# Side-chain replacements in a nanobody against a TNase-like protein

The target was a TNase-like domain-containing protein from a candidate division Zixibacteria bacterium.

Target sequence, possibly a single domain: MEKTFENVALVLDAQTFVADTDYGVIRLDKVMRPEHYNLDDGKLKRKLCKLIEGRKVEVNTIDTDRIGRRIAHVTVDGMSVNEIMRREIIRLYGCDNQKVIDN

Starting nanobody, numbered sequentially along the chain: EVQLVESGGGLVQPGGSLRLSCVGSGRTSDILLTGWYRQAPGQEPEFLARILVDGRIGYADSVKGRFTISRDLAKSTVYLQMDYLKPEDTAVYYCNAHVDSISDYAWGQGTQVTVSS

In silico complex, binder last:
Amino acid sequence: MEKTFENVALVLDAQTFVADTDYGVIRLDKVMRPEHYNLDDGKLKRKLCKLIEGRKVEVNTIDTDRIGRRIAHVTVDGMSVNEIMRREIIRLYGCDNQKVIDN
Amino acid sequence: EVQLVESGGGLVQPGGSLRLSCVGSGRTSDILLTGWYRQAPGQEPEFLARILVDGRIGYADSVKGRFTISRDLAKSTVYLQMDYLKPEDTAVYYCNAHVDSISDYAWGQGTQVTVSS
Repeated sequence: MEKTFENVALVLDAQTFVADTDYGVIRLDKVMRPEHYNLDDGKLKRKLCKLIEGRKVEVNTIDTDRIGRRIAHVTVDGMSVNEIMRREIIRLYGCDNQKVIDN
Repeated sequence: EVQLVESGGGLVQPGGSLRLSCVGSGRTSDILLTGWYRQAPGQEPEFLARILVDGRIGYADSVKGRFTISRDLAKSTVYLQMDYLKPEDTAVYYCNAHVDSISDYAWGQGTQVTVSS
């Protein structure tokens, strides 16, 4: 596992961003896309942008996937970005859709 | 839908140069990021360089000063200029793109670069 502090350059989607540094793409661990709901995830992407875009975050890289993305736990101002985004997914799609968002 | 095609690979002597091209087709206006990776047999993929939709560039430390990413937006093409090539740079080189509307990357088929000692 490797901890780094990264300035966030661009949010790519609800679970993925890039830093200003020379690192590749960073994916939030345990934040699942809601593809099976046939939903526009623009609200989720905007939420992540408001949390981290243009900000310095702590990235705790726990794995690298087979296409080279860093899989990480990400913290901003002492708050888990991963948990905030999981909670937002549940808020938008969980109880109202009669489904539990897994991991 | 975005399709990517790499070209420009080949055999080159140590210290030589190659320029790789990554030509995109389809909905290329939805691309948020284009990156270059390489993979040697039996190795995990290695990130090399990326360029964001707004033009910001990043490089892996292993290639800084030798490789240069650039783009021609009118041609929907991203380039990787590789200078001072070493035998250790021998690999299949891939470009990819993150497309705004989907979670997965579009990938090219790869181009072989061989640096003979």

All structures were computed, and every change in binding reflects a model's assessment of the variant's interface, not a measurement.

## Step 1: p.Asp100Asn

Asp100, in the binder's CDR3, formed a salt bridge with target Lys45. Replacing it with asparagine left predicted binding essentially unchanged, so the starting design remained the template for further steps. The neutral amide only grazed Lys45, suggesting that the charge pair contributed little.

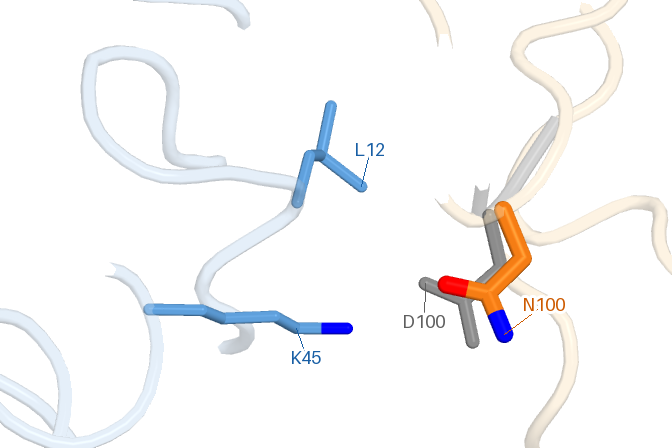
The p.Asp100Asn replacement is shown near target Leu12 and Lys45, with the old side chain gray, the new one orange and target residues blue. These views use one predicted model apiece and draw its polar contacts as dashes; the discussion ignores those that don't recur across predictions.

## Step 2: p.Leu52Phe

In CDR2, Leu52 rested against target Leu10 and Val18. Phenylalanine brought a large predicted loss and was discarded. The model could not place this variant reliably, perhaps because a rigid ring was too bulky for that hydrophobic strand surface.

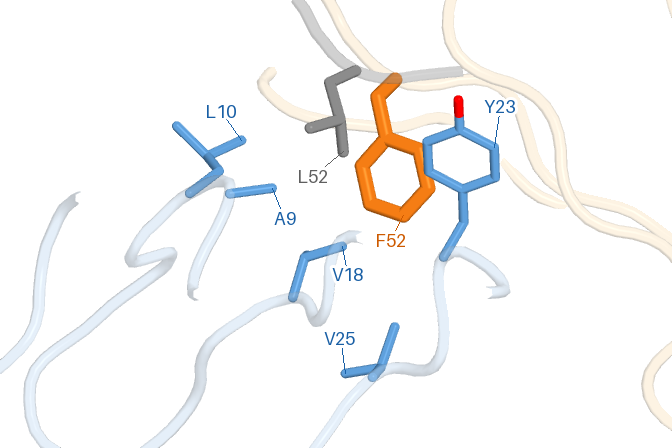
The p.Leu52Phe replacement is shown with target Leu10, Val18 and Tyr23.

## Step 3: p.Val53Leu and p.Tyr105Glu

Val53 in CDR2 skimmed target Leu10, while Tyr105 in CDR3 lay against target Ile67 and Arg69. Together, the replacements were predicted to impair binding, and neither was kept. Leu53 made no consistent contact, and Glu105 formed a salt bridge with Arg69. That charge pair may have been a poor trade for aromatic packing, although either replacement could have been responsible.

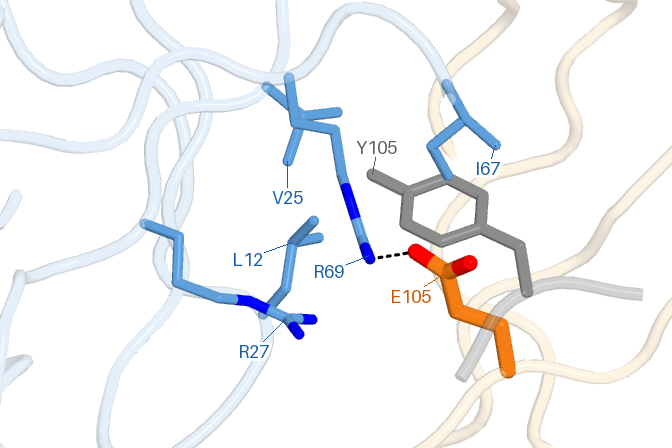
The p.Tyr105Glu replacement appears with target Ile67 and Arg69.

## Step 4: p.Leu32Gly and p.His98Leu

Leu32 in CDR1 and His98 in CDR3 both touched target Leu12, and His98 also hydrogen-bonded to target Asp13. A large predicted loss followed, leaving the template as it was. No dependable binding arrangement emerged. Glycine removed a side chain and leucine could not supply the hydrogen bond, but their effects could not be separated.

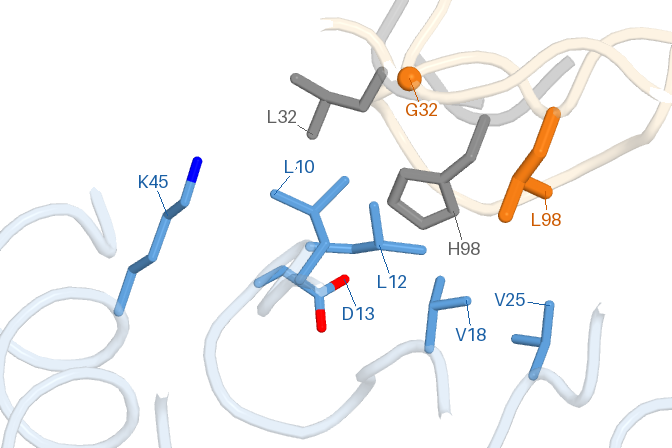
The p.Leu32Gly and p.His98Leu replacements are shown near target Leu12 and Asp13.

## Step 5: p.Leu33His

The CDR1 residue Leu33 nestled against target Leu12 and Val18. Histidine was predicted to impair binding severely and was dropped. The binder's position became uncertain, plausibly because a polar ring suited these hydrophobic neighbors poorly.

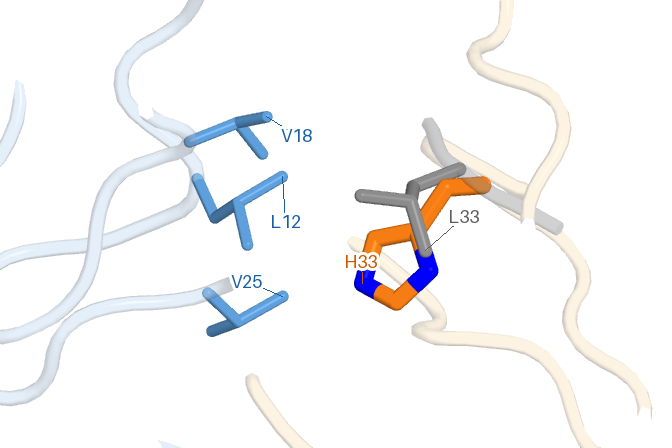
The p.Leu33His replacement is drawn with target Leu12, Val18 and Val25.

## Step 6: p.Arg56Phe and p.His98Gly

Arg56 in CDR2 leaned on target Ala9 and hydrogen-bonded to its backbone, while His98 engaged target Leu12 and Asp13. The pair produced a large predicted loss and was set aside. The model found no convincing complex. Neither new residue offered a side-chain hydrogen bond, and glycine also gave up packing, so either could have mattered.

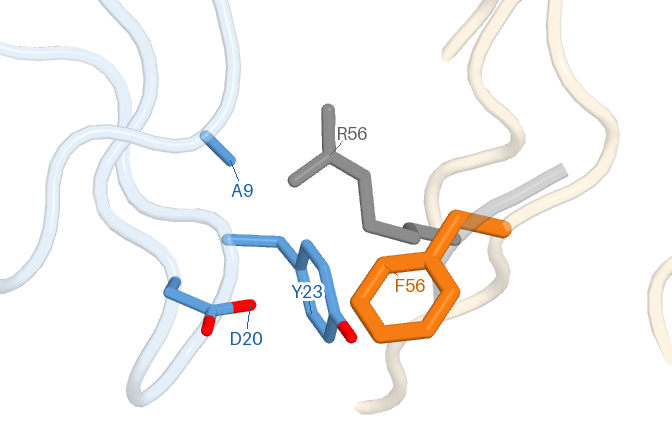
The p.Arg56Phe replacement is shown with target Ala9, Asp20 and Tyr23.

## Step 7: p.Val99Ile

Val99 in CDR3 had no persistent contact with the target. Isoleucine made no appreciable difference to predicted binding and was not adopted. It too stayed clear of the target, which probably explained the tolerance. Binder Ser103 picked up contacts with target Asp13 and Asp41, without evident benefit.

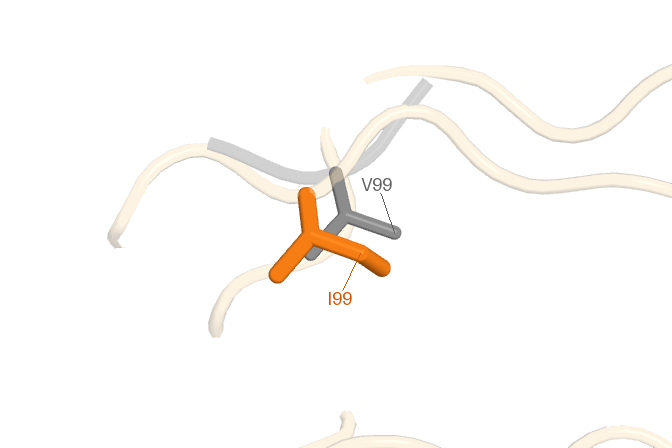
The p.Val99Ile replacement is shown with no target residue near enough to draw.

## Step 8: p.Leu32Gln

Binder Leu32 sat against the target's Leu12. Glutamine gave a predicted gain, and this variant became the template. Gln32 kept the packing and added a hydrogen bond to the Leu12 backbone, a likely benefit of pairing a short hydrocarbon stretch with an amide. Elsewhere, binder Leu52 and Arg56 met target Tyr23, and binder Asp61 no longer lay near the similarly charged target Asp22, which may also have helped.

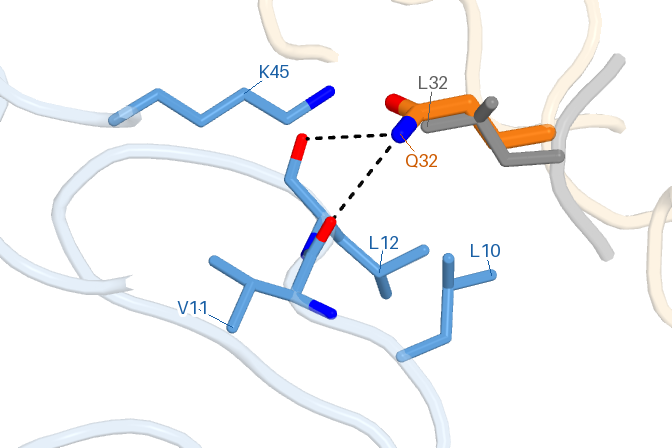
The p.Leu32Gln replacement appears beside target Leu10, Val11 and Leu12.

## Step 9: p.Ile57Leu and p.Tyr105Val

Ile57 in CDR2 brushed target Tyr23, and in this template Tyr105 lightly touched target Leu12, Val25, Ile67 and Arg69. The combination was predicted to impair binding greatly and was rejected. Leu57 still brushed Tyr23, but Val105 lost steady contact, and binder His98 let go of target Asp13. Shortening residue 105 may have unsettled CDR3, though it was not tested alone.

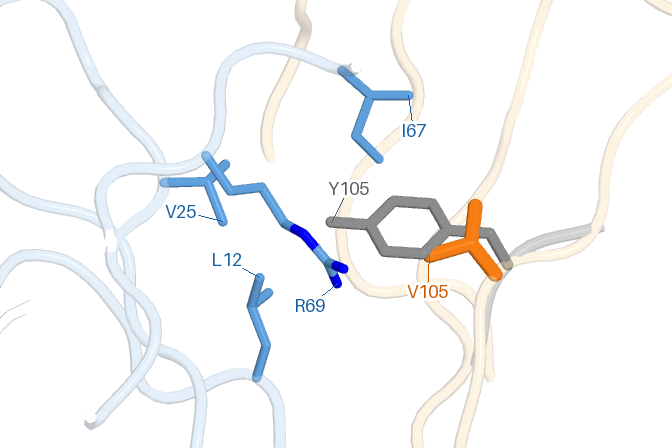
The p.Tyr105Val replacement is drawn with target Leu12, Val25, Ile67 and Arg69.

## Step 10: p.Leu52Thr

Binder Leu52 now lay against target Val18 and Tyr23. With threonine came a predicted loss, so leucine stayed. Thr52 packed against target Leu10 instead. Since phenylalanine had also fared poorly, the site seemed to favor a medium-sized aliphatic side chain over a larger or a smaller, more polar one.

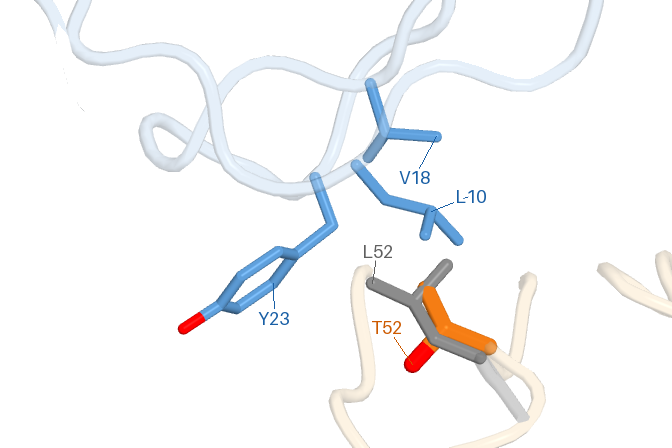
The p.Leu52Thr replacement is shown with target Leu10, Val18 and Tyr23.

## Step 11: p.Leu33Val and p.Ser103Arg

Leu33 contacted target Leu12, while Ser103 in CDR3 hydrogen-bonded to target Asp41 and, through its backbone, to target Arg33. The result was a predicted loss, and the template stood. Val33 still reached Leu12, and Arg103 kept the backbone bond but not the bond to Asp41. That missing bond, or looser packing by valine, might have accounted for the loss.

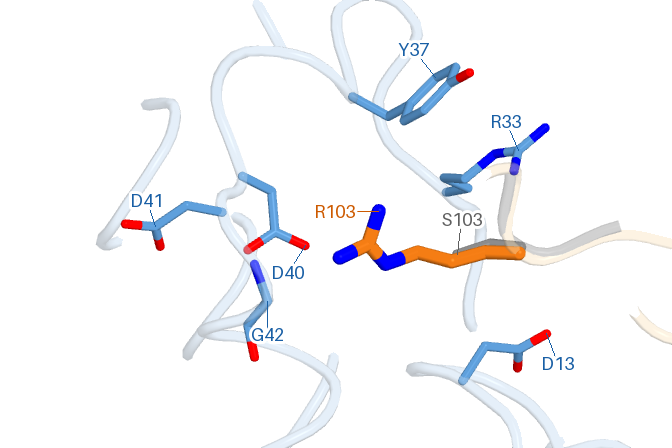
The p.Ser103Arg replacement appears near target Asp13, Arg33 and Asp41.

## Step 12: p.Ile57Phe and p.His98Trp

Ile57 made glancing contact with target Tyr23. His98 pressed against target Leu12 and Asp13 and hydrogen-bonded to the latter. These replacements were predicted to improve binding, and both entered the template.

Phe57 remained peripheral, while Trp98 covered Leu12 and Asp13 without the hydrogen bond. Binder Gln32 stopped packing against Leu12, and binder Ser103 lost its bond to target Asp41. The broad indole ring may have outweighed these losses, but this step could not apportion credit.

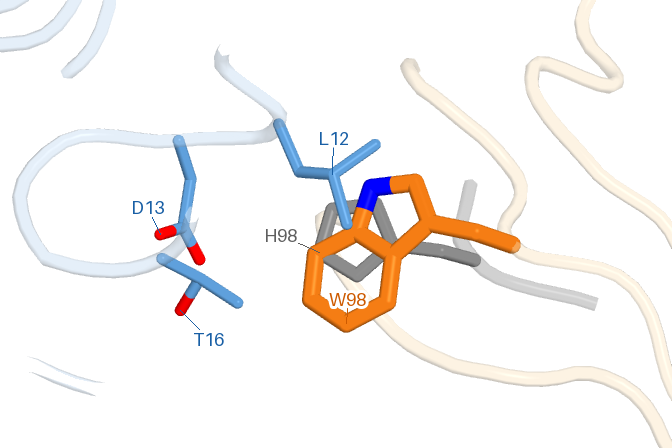
The p.His98Trp replacement is shown with target Leu12, Asp13 and Thr16.

## Step 13: p.Arg50Asn

Arg50 in CDR2 hydrogen-bonded to the backbone of target Tyr23 and touched target Val25. A predicted gain made the asparagine variant the new template. Asn50 preserved the backbone bond and packed against Tyr23 itself. Binder Phe47, in the framework, settled onto target Asp22 and Gly24, while binder Leu33 shifted from target Leu12 to Val18. The shorter side chain probably allowed a closer fit around this target loop.

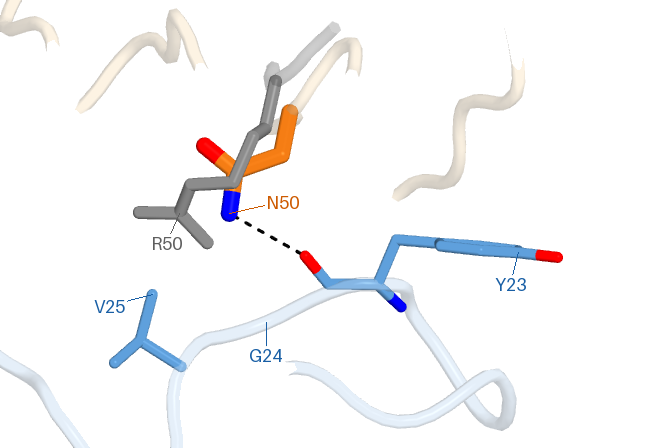
The p.Arg50Asn replacement is drawn with target Tyr23, Gly24 and Val25.

## Step 14: p.Trp98Asn

Binder Trp98 spanned target Leu12 and Asp13. Asparagine was predicted to impair binding, so tryptophan was retained. Asn98 reached only Leu12, and renewed packing there by binder Gln32 and Leu33 did not compensate. This isolated replacement supported the idea that a broad ring suited the site.

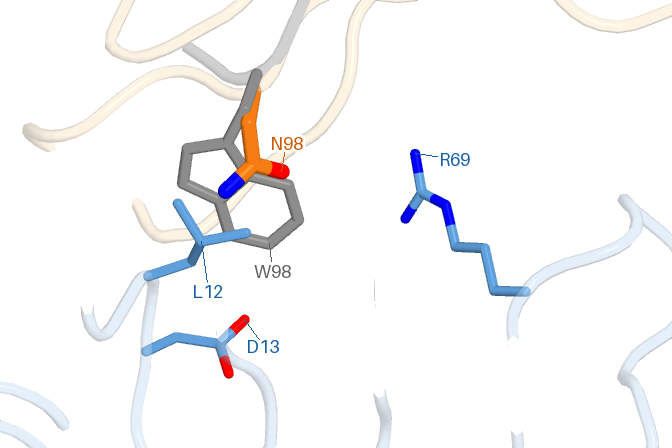
The p.Trp98Asn replacement appears with target Leu12, Asp13 and Arg69.

## Step 15: p.Phe57Gly and p.Tyr59Phe

Phe57 skimmed target Tyr23, and Tyr59 in CDR2 shared a backbone-to-backbone hydrogen bond with target Asp22. Predicted binding held roughly steady, and the template was unchanged. Both contacts persisted, although binder Arg56 stopped packing against target Ala9. Neither the ring at 57 nor the hydroxyl at 59 seemed necessary.

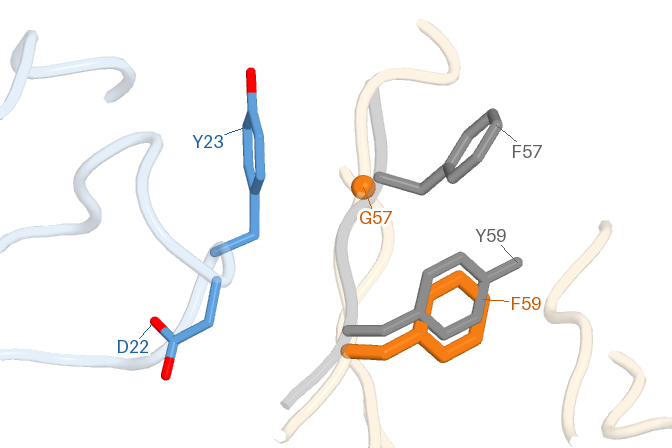
The p.Phe57Gly and p.Tyr59Phe replacements are shown with target Asp22 and Tyr23.

## Step 16: p.Phe57Leu

Binder Phe57 had only its marginal contact with target Tyr23. Leucine yielded neither a clear predicted gain nor a loss and was not carried forward. It grazed Tyr23 similarly. This tolerance pointed to Trp98 as the likelier source of the predicted gain in step 12.

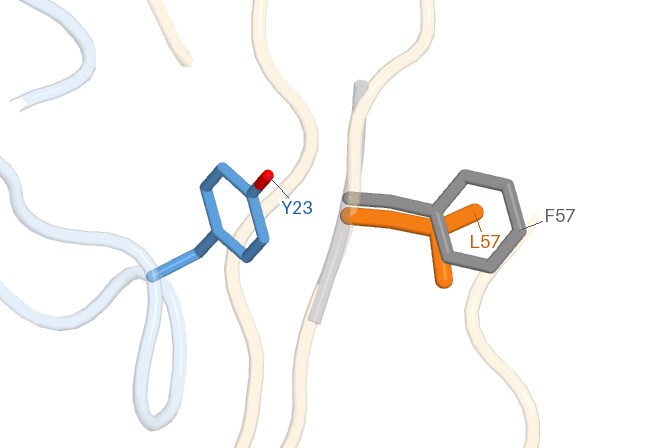
The p.Phe57Leu replacement is drawn beside target Tyr23.

## Step 17: p.Phe57Val and p.Tyr105Ile

Phe57 bordered target Tyr23, while Tyr105 rested on target Ile67 and Arg69. A predicted loss kept this pair out of the template. Val57 still grazed Tyr23, but Ile105 only brushed Ile67, and binder Arg56 lost its hold on target Ala9. Given the tolerance at 57, removing the tyrosine ring was the likelier cause, though it was not isolated.

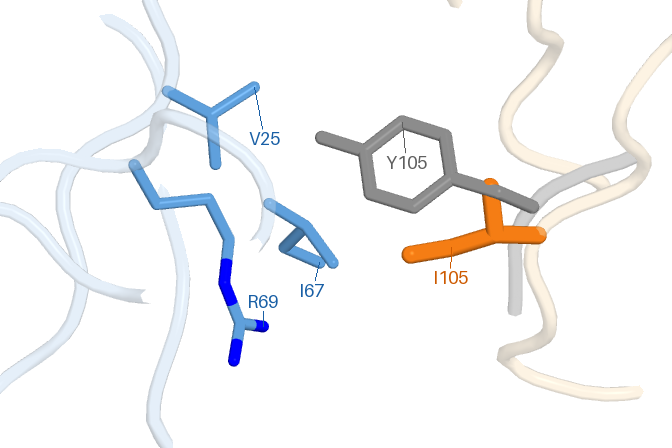
The p.Tyr105Ile replacement appears with target Val25, Ile67 and Arg69.

## Step 18: p.Tyr59Asn

Binder Tyr59 bonded to target Asp22 through the backbones of both residues. Asparagine was about neutral for predicted binding, and tyrosine stayed. The hydrogen bond survived, as expected of a contact that used no side-chain atoms.

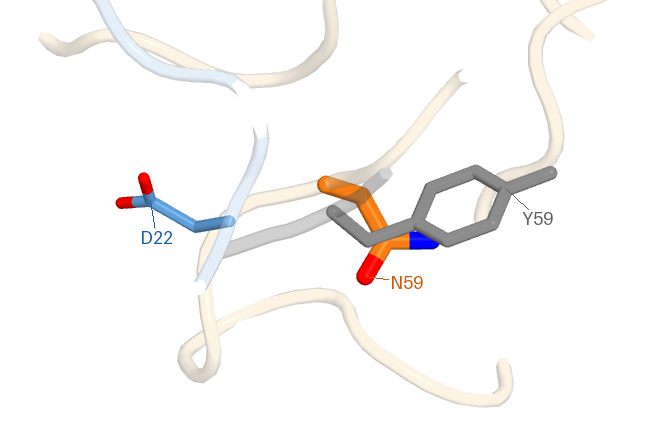
The p.Tyr59Asn replacement is shown beside target Asp22.

## The final design

The best design was the template from step 13, carrying p.Leu32Gln, p.Arg50Asn, p.Ile57Phe and p.His98Trp. It showed a large predicted gain over the starting nanobody, and its interface was modelled with confidence.

Final sequence: EVQLVESGGGLVQPGGSLRLSCVGSGRTSDIQLTGWYRQAPGQEPEFLANILVDGRFGYADSVKGRFTISRDLAKSTVYLQMDYLKPEDTAVYYCNAWVDSISDYAWGQGTQVTVSS

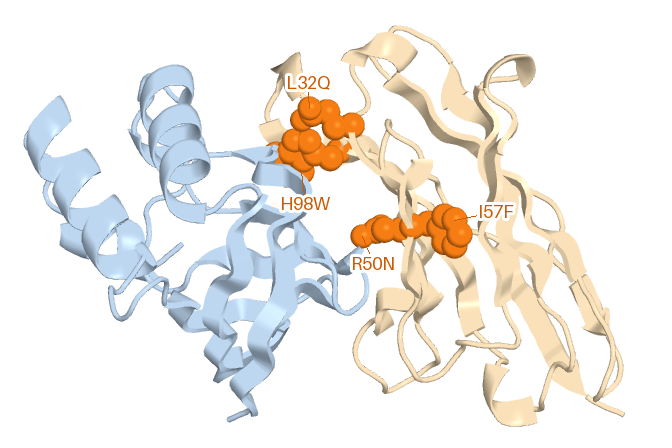
The final complex is shown with the target pale blue, the binder pale orange and side chains that differ from the start as orange spheres.

## What this target wants from a binder

The predictions favored hydrophobic cover for the target's strand residues Leu10, Leu12 and Val18, supplied by leucines at binder positions 33 and 52 and a tryptophan at 98 that also reached target Asp13. Glutamine was preferred to leucine at binder position 32, although its bond to the target backbone was not evident in the final model.

Around target Asp22 to Gly24, they favored a compact hydrogen-bonding asparagine at binder position 50, supported by Phe47 and the backbone of residue 59. Binder Arg56 at target Ala9 and binder Tyr105 at target Ile67 and Arg69 appeared worth keeping, though both were only replaced alongside other residues. The framework's Pro45 and Trp107 also packed against target Ile67, but were never varied.

Binder positions 57, 59, 99 and 100 tolerated the replacements tried alone, and the salt bridge to target Lys45 seemed dispensable. The predictions argued against histidine at binder position 33, phenylalanine or threonine at 52, and a small side chain at 98, and more tentatively against giving up the aromatic ring at 105.